# Reading a nanobody interface with a bacterial thioredoxin-like protein

The target is a bacterial protein containing a thioredoxin-like fold domain, and the sequence used here may cover only one domain.

Target sequence: MLKQITLAASMVLAGAQMALAEMQLVMVEQPGCAYCAAWNDEIAPAYPNTAEGRFAPLVRADLHIGPPKGVEYARRVNFTPTFILIDNGAEVARIEGYPGEDFFWPIFAKLLQDHSGFEPVGN

The site combines helices, loops and part of a strand. The binder is a nanobody of 115 residues.

Starting binder: QLQLVESGGGLVQAGGSMRLSCAASRNIIDYVMGWHRQAPGKQRELVAKIQLDFTKYADSVKGRFTISRDNTKNTVYLQMNSLKVEDTAVYYCAAWYTGIDPEYWGQGTQVTVSS

Backbone model:
């Protein structure tokens, strides 16, 4: 009786804590990556000022160093850039490569909607 | 290796319609697929591209051309309506996976629009 109640209380608290968790977008990059440079030129300047970027702040990672502290990838990263959507330290989705500005935004917005409570503004 | 083969080109009168097909040698579900065209003496230009359900068109063809694909047949289509003489070009199917530049090209199919 007491152990079951304790487990139930822990699950409720974990659920409430997950509701406060921050989303992150991890960009896995490496030196000499031409498509990383393209993303950095075309997307990065505006990213923190978008609804998407405020909802999922950018975190950069090096392909060869590995995941940032407190982040776990669901599988090995084989491409740069690779964009990994993180919820409470765990990968929930990824975009492998950079398909260009025209497709990056709608694909990323869809990933956010599919894997979080993100609500796009005026799409 | 991904191989792309275009078909459906030919001669058509202005105002007419034509559908191009591009058969891929393997599954294309994860690729960005597109159509480019090159008129005589001009640079090759993007006409339309598709990834998942998202499409993008050159301004010169918006409202007249539709890109679509059938992943079960590994085929991408370009439906061209209200054709103009200016649409005369060699049309190329293209594909790319992780970059912003096409990695694979078809041989091209000629489209000639006569007045």
């Amino acid at each position: 009786m007491l152990k079951q109640i304790t487990l139930a209380a822990s699950m409720v608290l974990a659920g409430a804590q997950m509701a406060l968790a921050e989303m992150q977008l991890v960009m896995v990059e490496q030196p000499g990556c031409a498509y990383c440079a393209a993303w950095n030129d075309e997307i990065a300047p505006a990213y923190p000022n978008t609804a998407e970027g405020r909802f999922a702040p950018l975190v950069r990672a090096d392909l060869h160093i590995g995941p940032p502290k407190g982040v776990e990838y669901a599988r090995r990263v084989n491409f740069t850039p690779t964009f990994i959507l993180i919820d409470n330290g765990a990968e929930v989705a990824r975009i492998e490569g950079y398909p260009g500005e025209d497709f990056f935004w709608p694909i990323f917005a869809k990933l956010l909607q599919d894997h979080s409570g993100f609500e796009p503004v005026g799409n | 290796q991904l191989q792309l083969v275009e078909s459906g080109g030919g001669l058509v009168q202005a105002g007419g319609s034509m559908r191009l097909s591009c058969a891929a040698s393997r599954n294309i579900i994860d690729y960005v697929m597109g159509w480019h065209r090159q008129a005589p003496g001009k640079q090759r230009e993007l006409v339309a591209k598709i990834q998942l359900d998202f499409t993008k068109y050159a301004d010169s063809v918006k409202g007249r051309f539709t890109i679509s694909r059938d992943n079960t047949k590994n085929t991408v289509y370009l439906q061209m309506n209200s054709l103009k003489v200016e649409d005369t070009a060699v049309y190329y199917c293209a594909a790319w996976y992780t970059g912003i530049d096409p990695e694979y090209w078809g041989q091209g199919t000629q489209v000639t629009v006569s007045s």

Residues are numbered sequentially along each chain, not by an antibody scheme. On the target, loops supply Phe79, Thr80, Gly97, Tyr98 and Pro99, and a strand supplies Glu96. Helices contribute Ala34, Tyr35, Asp102, Phe103, Pro106, Ile107 and Lys110.

Every structure and every verdict on binding here comes from computation, not experiment. Each candidate is made from the best design so far, called the parent, and is compared with it.

## 1. G99K

The first candidate tries G99K in the binder's CDR3 loop, and predicted binding drops. Neither it nor the starting design can be placed reliably on the target, so contacts cannot explain the difference. The starting design remains the parent.

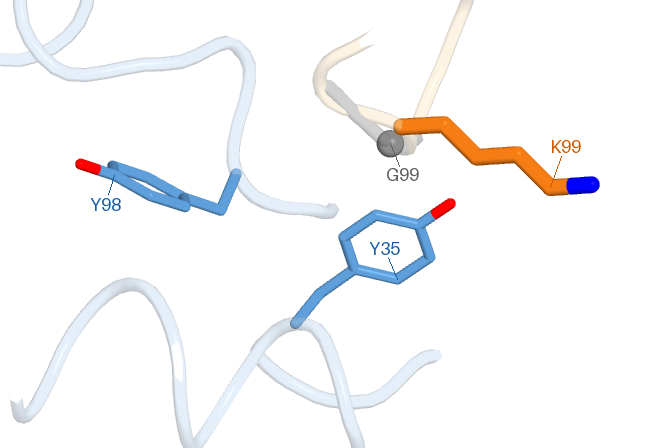
G99K is shown with the old side chain in gray, the new one in orange, and target Tyr35 and Tyr98 in blue. Dashes in these pictures mark polar contacts in a single prediction; the description keeps to bonds found in a majority of the models.

## 2. D53E/T98V

With D53E/T98V, modelled binding goes up, and the binder now has a definite position on the target. In CDR2, Glu53 lies against target Lys110 and forms a salt bridge with it. In CDR3, Val98 rests against target Phe79 and Gly97.

Glutamate reaches farther than aspartate, and valine trades threonine's hydroxyl for a methyl suited to an aromatic neighbor. Either could help, but the credit cannot be divided. Both are carried forward.

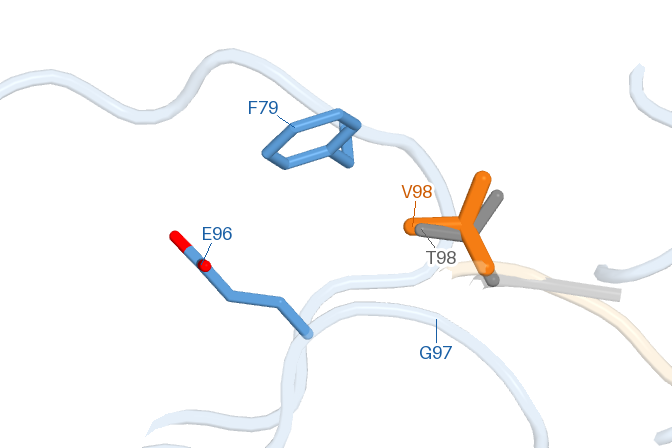
T98V is shown with target Phe79, Glu96 and Gly97.

## 3. Q51Y

Carrying Q51Y, the binder is expected to bind more readily. Gln51 in CDR2 already meets target Phe103 and Ile107, and tyrosine keeps both while adding Pro99. Its broad ring plausibly covers this nonpolar patch better.

Elsewhere, binder Val32 gains target Pro99, while target Asp102 picks up a contact from binder Lys49 and a salt bridge from Lys56. In exchange, binder Tyr97 loses its hydrogen bond to target Glu96, and binder Val98 and Ile100 leave target Phe79 and Pro99, respectively. Tyr51 is kept.

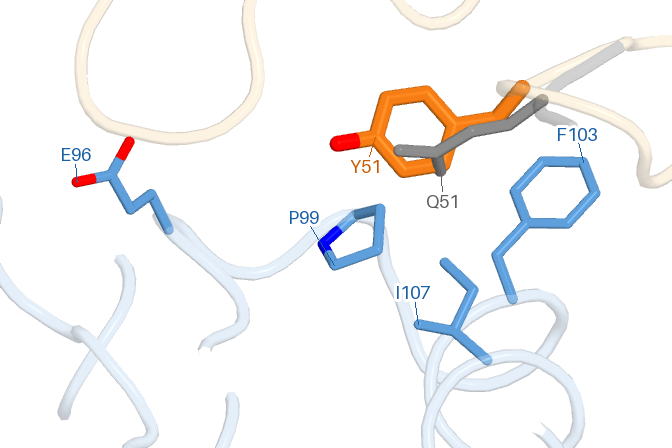
Q51Y is shown with target Glu96, Pro99, Phe103 and Ile107.

## 4. K56R

Taken on its own, K56R appears to disfavor binding in the model. Lys56 in CDR2 touches target Asp102 and Phe103, forming a salt bridge with the aspartate. Arginine retains both neighbors, but the bridge gives way to a hydrogen bond with the Asp102 backbone. Positive charge alone seems insufficient without suitable geometry. The parent keeps Lys56.

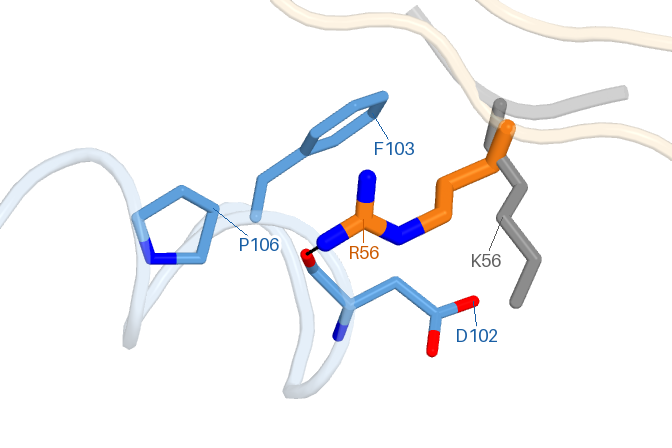
K56R is shown with target Asp102, Phe103 and Pro106.

## 5. F54Q

This candidate tries F54Q, and computed binding drops. The ring of Phe54 in CDR2 lies across target Phe103, Pro106, Ile107 and Lys110, along one face of a helix. Glutamine holds only Phe103 and Pro106, and binder Glu53 also loses target Lys110. A polar amide is probably a poor cover for this largely hydrophobic surface. Phe54 stays.

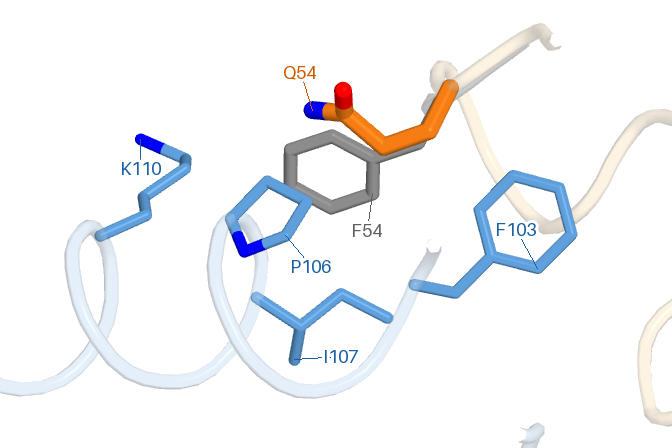
F54Q is shown with target Phe103, Pro106, Ile107 and Lys110.

## 6. G99T

With G99T, predicted binding stays about where it was. Binder Gly99 only grazes target Tyr35, Gly97 and Tyr98, and threonine merely brushes Tyr35. A small side chain seems to be tolerated without finding a useful partner. The parent is unchanged.

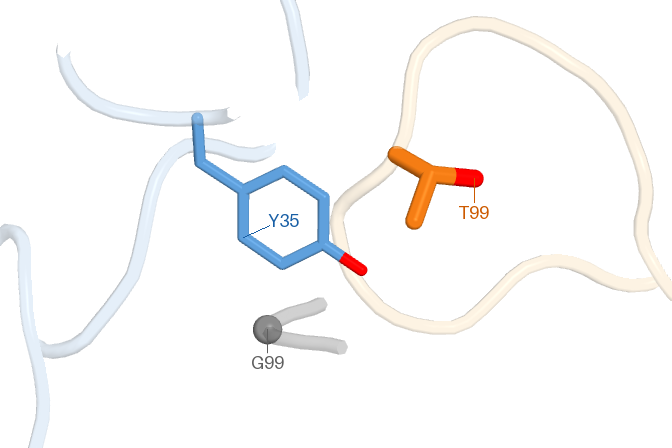
G99T is shown with target Tyr35, with the old binder laid onto the new pose.

## 7. E53G/G99E

Given E53G/G99E, the binder is predicted to bind less readily. Removing the Glu53 side chain gives up target Lys110, while Glu99 finds no lasting contact in place of glycine's faint ones. Binder Val32 also loses target Pro99. The cost could come from either replacement or both, and neither is kept.

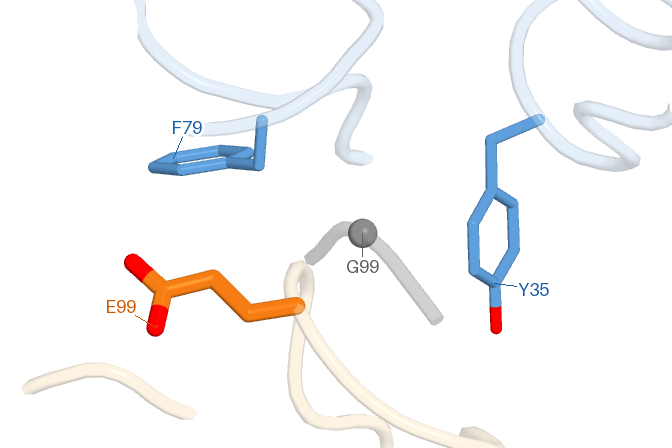
G99E is shown with target Tyr35 and Phe79.

## 8. Y51K

By itself, Y51K appears roughly neutral for modelled binding. Lysine still reaches target Phe103 and Ile107, presumably through its long hydrocarbon stem, but misses Pro99.

The surrounding contacts shift. Binder Tyr97 regains its hydrogen bond to target Glu96, and binder Val98 returns to target Phe79. Meanwhile, binder Val32 leaves target Pro99, and target Asp102 loses its contact with binder Lys49 and its salt bridge with Lys56. These gains and losses may cancel. The parent keeps Tyr51.

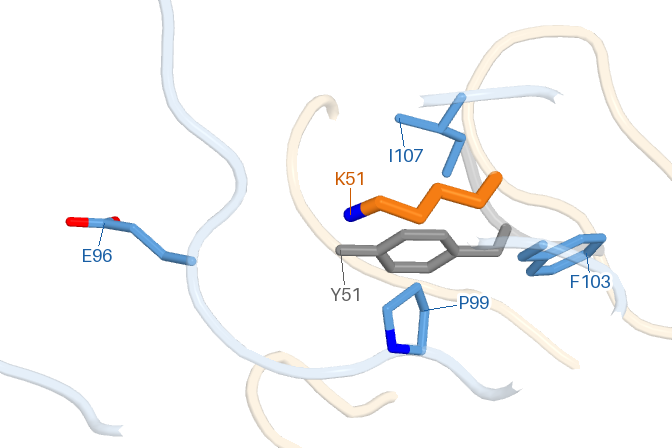
Y51K is shown with target Glu96, Pro99, Phe103 and Ile107.

## 9. E53T

When E53T is tried, binding drops, according to the model. Binder Glu53 leans against target Lys110, whereas threonine makes no persistent contact. Being short and uncharged, it probably lacks both the reach and the attraction that suit glutamate to a lysine. Glu53 stays.

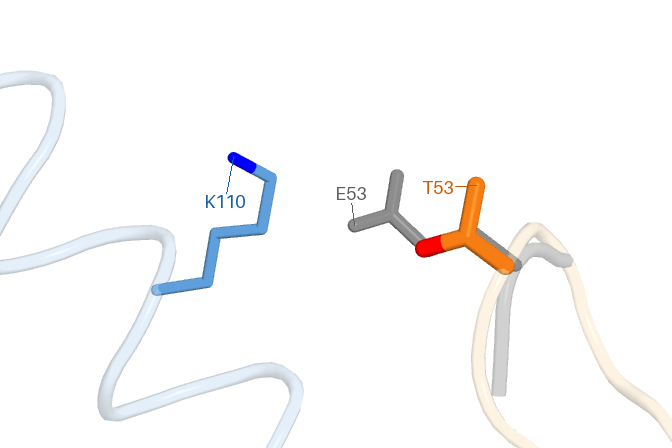
E53T is shown with target Lys110.

## 10. D101E

With D101E, computed binding holds about steady. Asp101 in CDR3 makes a backbone hydrogen bond to target Tyr35, while glutamate has no stable partner. Binder Ile100 gains a contact with target Tyr98, which may offset the loss. The replacement is not carried forward.

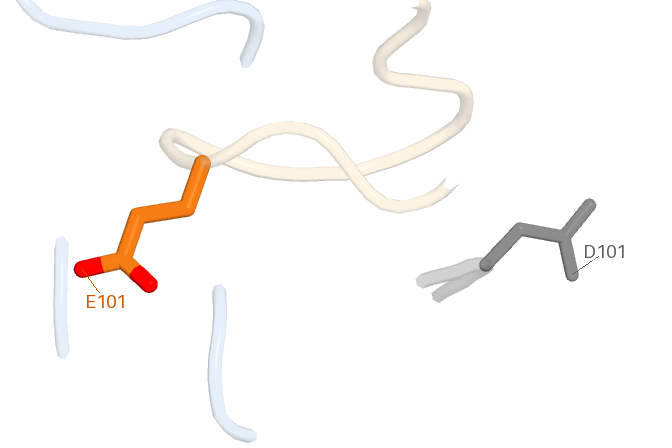
D101E is shown with the old binder laid onto the new pose and no target residue close enough to draw.

## 11. K56T

Bearing K56T, the binder is expected to bind less readily. Threonine loses the lysine's contact and salt bridge with target Asp102 and only skims Phe103. Arginine also gave up this bridge and also fared worse, which suggests that the bridge matters. Lys56 remains.

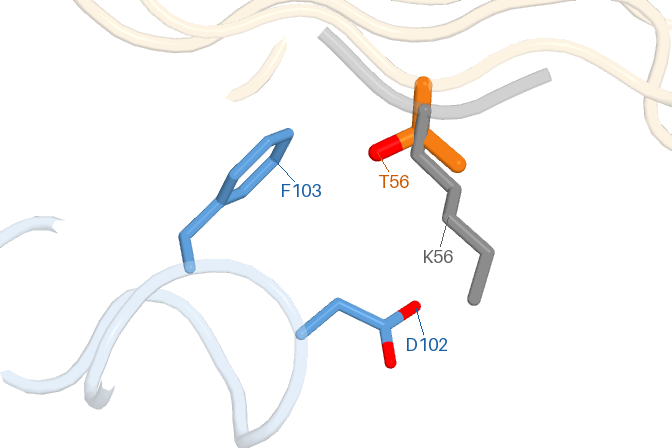
K56T is shown with target Asp102 and Phe103.

## 12. Y51N

Taken alone, Y51N is predicted to disfavor binding strongly. Binder Tyr51 spans target Pro99, Phe103 and Ile107, but with asparagine the model finds no dependable arrangement of the complex. There are no new contacts to inspect, though a short polar side chain plausibly fails to cover the patch. Tyr51 stays.

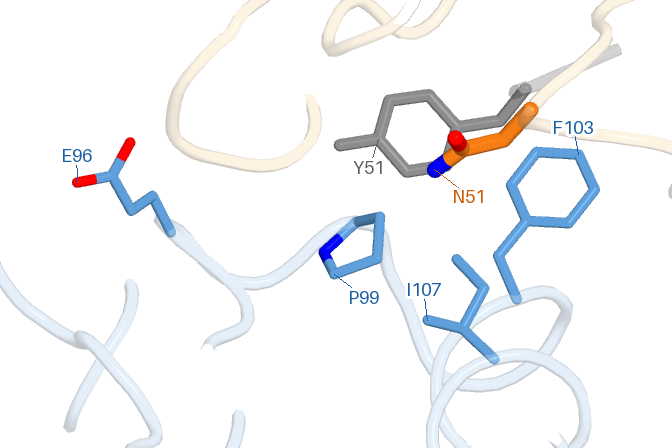
Y51N is shown with target Glu96, Pro99, Phe103 and Ile107.

## 13. Y51T

This candidate tries Y51T, and predicted binding drops sharply. Again the binder's placement becomes uncertain, so the parent is unchanged.

The series suggests that binder position 51 needs reach. Tyrosine, lysine and the less favored glutamine all extend to target Phe103 and Ile107, while the shorter asparagine and threonine fare far worse than tyrosine.

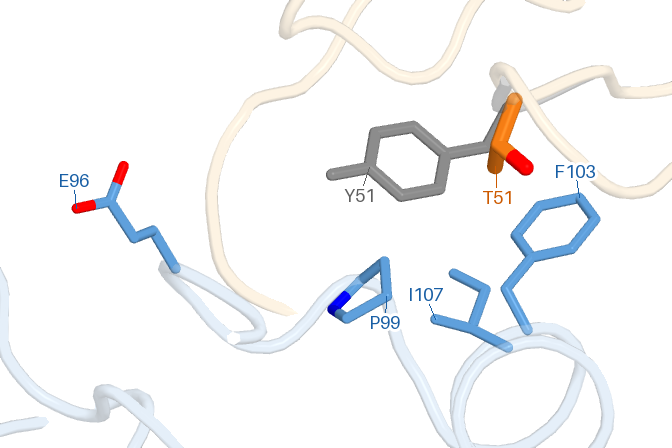
Y51T is shown with target Glu96, Pro99, Phe103 and Ile107, with the variant laid onto the parent's pose.

## 14. G99K

With G99K on the present parent, modelled binding goes up. In place of glycine's glancing contacts, lysine lies against target Phe79 and Glu96 and forms a salt bridge with the glutamate. Binder Tyr97 also gains a backbone hydrogen bond to target Tyr35, and the backbones of binder Val98 and target Tyr98 become hydrogen bonded. Lys99 is kept.

The same replacement ranked worse in the starting design. It probably pays off only when the rest of the interface holds the lysine near its partner.

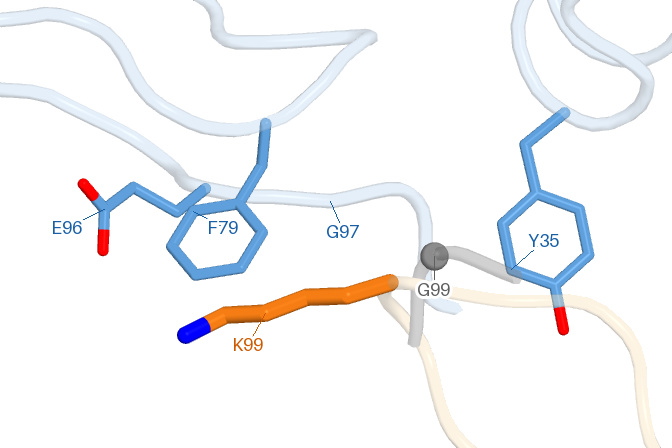
G99K is shown with target Tyr35, Phe79, Glu96 and Gly97.

## 15. D101P

Carrying D101P, the binder is predicted to bind more readily. Both aspartate and proline rest against target Tyr35, so the contacts alone do not explain the gain. Proline may stiffen CDR3 or offer the aromatic ring a less polar surface. Pro101 joins the parent.

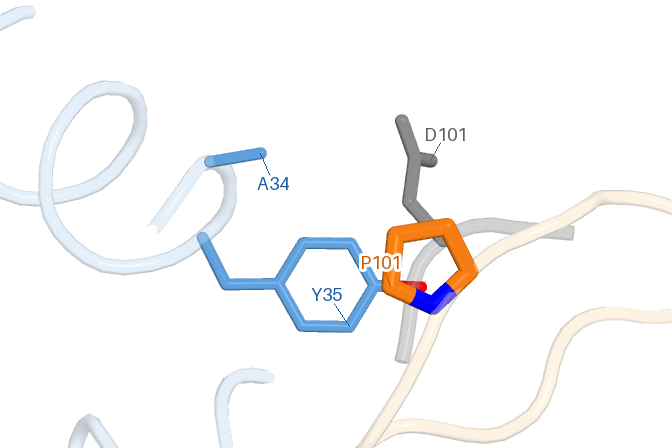
D101P is shown with target Ala34 and Tyr35.

## 16. K49R/Y97V

Taken as a pair, K49R/Y97V appears to disfavor binding strongly in the model. In the parent, Lys49 of CDR2 touches target Asp102 and Phe103 and forms a salt bridge with Asp102, while binder Tyr97 makes its backbone hydrogen bond to target Tyr35. The candidate cannot be positioned reliably. Because two loops change together, neither replacement can take the blame alone, and both are dropped.

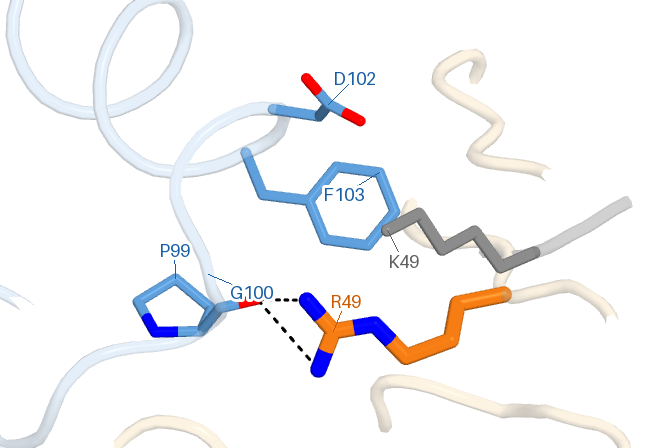
K49R is shown with target Pro99, Gly100, Asp102 and Phe103.

## 17. V98L

When V98L is tried, computed binding drops steeply. Binder Val98 nestles against target Tyr98 and Pro99, with a hydrogen bond between its backbone and that of Tyr98. With leucine, no trustworthy complex emerges. Valine is compact and branches close to the backbone, so it may support a fit or loop shape that leucine disturbs. Val98 stays.

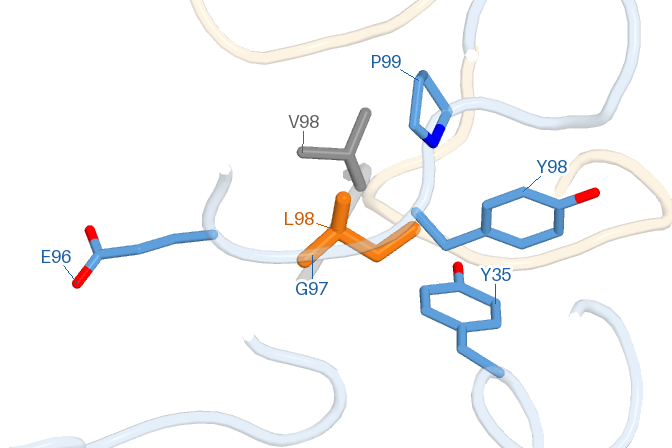
V98L is shown with target Tyr35, Glu96, Gly97, Tyr98 and Pro99, with the variant laid onto the parent's pose.

## 18. Y51M/V98W

With Y51M/V98W, predicted binding goes far down. Met51 keeps tyrosine's contacts with target Pro99, Phe103 and Ile107. Trp98 preserves the backbone hydrogen bond and spreads along the target from Ile95 to Pro99. However, binder Val32 loses target Pro99, and binder Tyr97 loses its hydrogen bond to target Tyr35.

The bulky tryptophan may displace its neighbors, which would agree with the leucine result, but methionine is not tested separately. A wider footprint does not guarantee a better prediction. Neither replacement is kept.

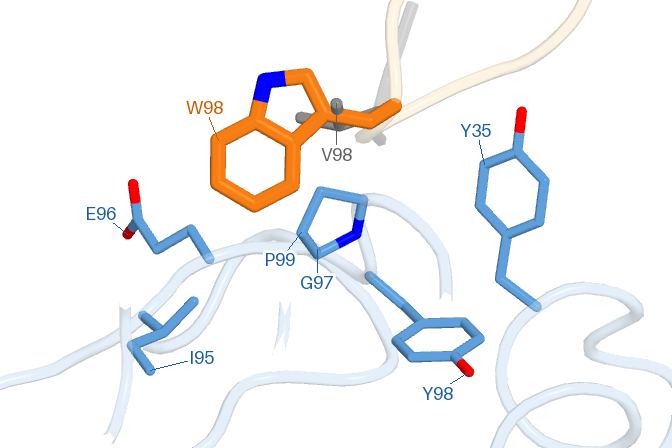
V98W is shown with target Tyr35, Ile95, Glu96, Gly97, Tyr98 and Pro99.

## 19. P102L

On its own, P102L appears to favor binding in the model. Pro102 in CDR3 has no lasting target contact, and leucine only brushes target Tyr35. Elsewhere, binder Phe54 regains target Lys110, while binder Trp96 loses target Pro99 and binder Val98 no longer presses against target Tyr98, though their backbone hydrogen bond remains. These mixed changes do not clearly explain the gain, which may come from an altered loop shape. Leu102 is kept.

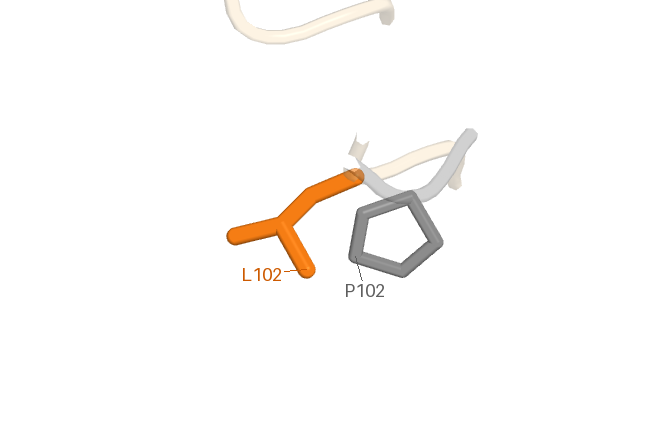
P102L is shown with no target residue close enough to draw.

## What this target wants from a binder

Candidate 19 is the best design overall. It carries Q51Y/D53E/T98V/G99K/D101P/P102L and ranks far above the start in predicted binding, with a confidently modelled interface.

Final binder: QLQLVESGGGLVQAGGSMRLSCAASRNIIDYVMGWHRQAPGKQRELVAKIYLEFTKYADSVKGRFTISRDNTKNTVYLQMNSLKVEDTAVYYCAAWYVKIPLEYWGQGTQVTVSS

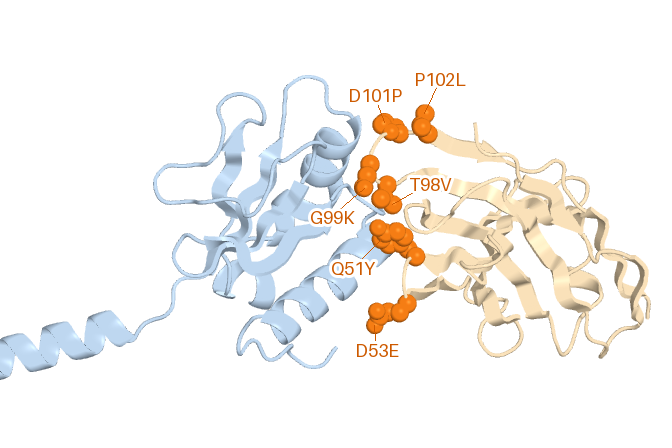
The whole final complex is shown with the target in pale blue, the binder in pale orange, and side chains that differ from the start as orange spheres.

The predictions favor nonpolar cover over target Pro99, Phe103, Pro106 and Ile107. Binder position 51 suits a long side chain, with tyrosine retained and lysine about equal, and position 54 suits a hydrophobic ring. Binder Val32 and Leu52 complete the cover.

Around this patch, they favor complementary charges: binder Lys49 and Lys56 at target Asp102, binder Glu53 beside target Lys110, and, once the surrounding interface is in place, binder Lys99 at target Glu96. In CDR3, they favor a compact Val98 whose backbone pairs with target Tyr98, along with binder Tyr97 and Pro101 at target Tyr35 and leucine at binder position 102.

The predictions argue against short polar residues at binder positions 51, 53 and 56, glutamine at 54, and larger side chains at 98. They also caution against assuming that similar residues are interchangeable, since both K56R and V98L lower modelled binding.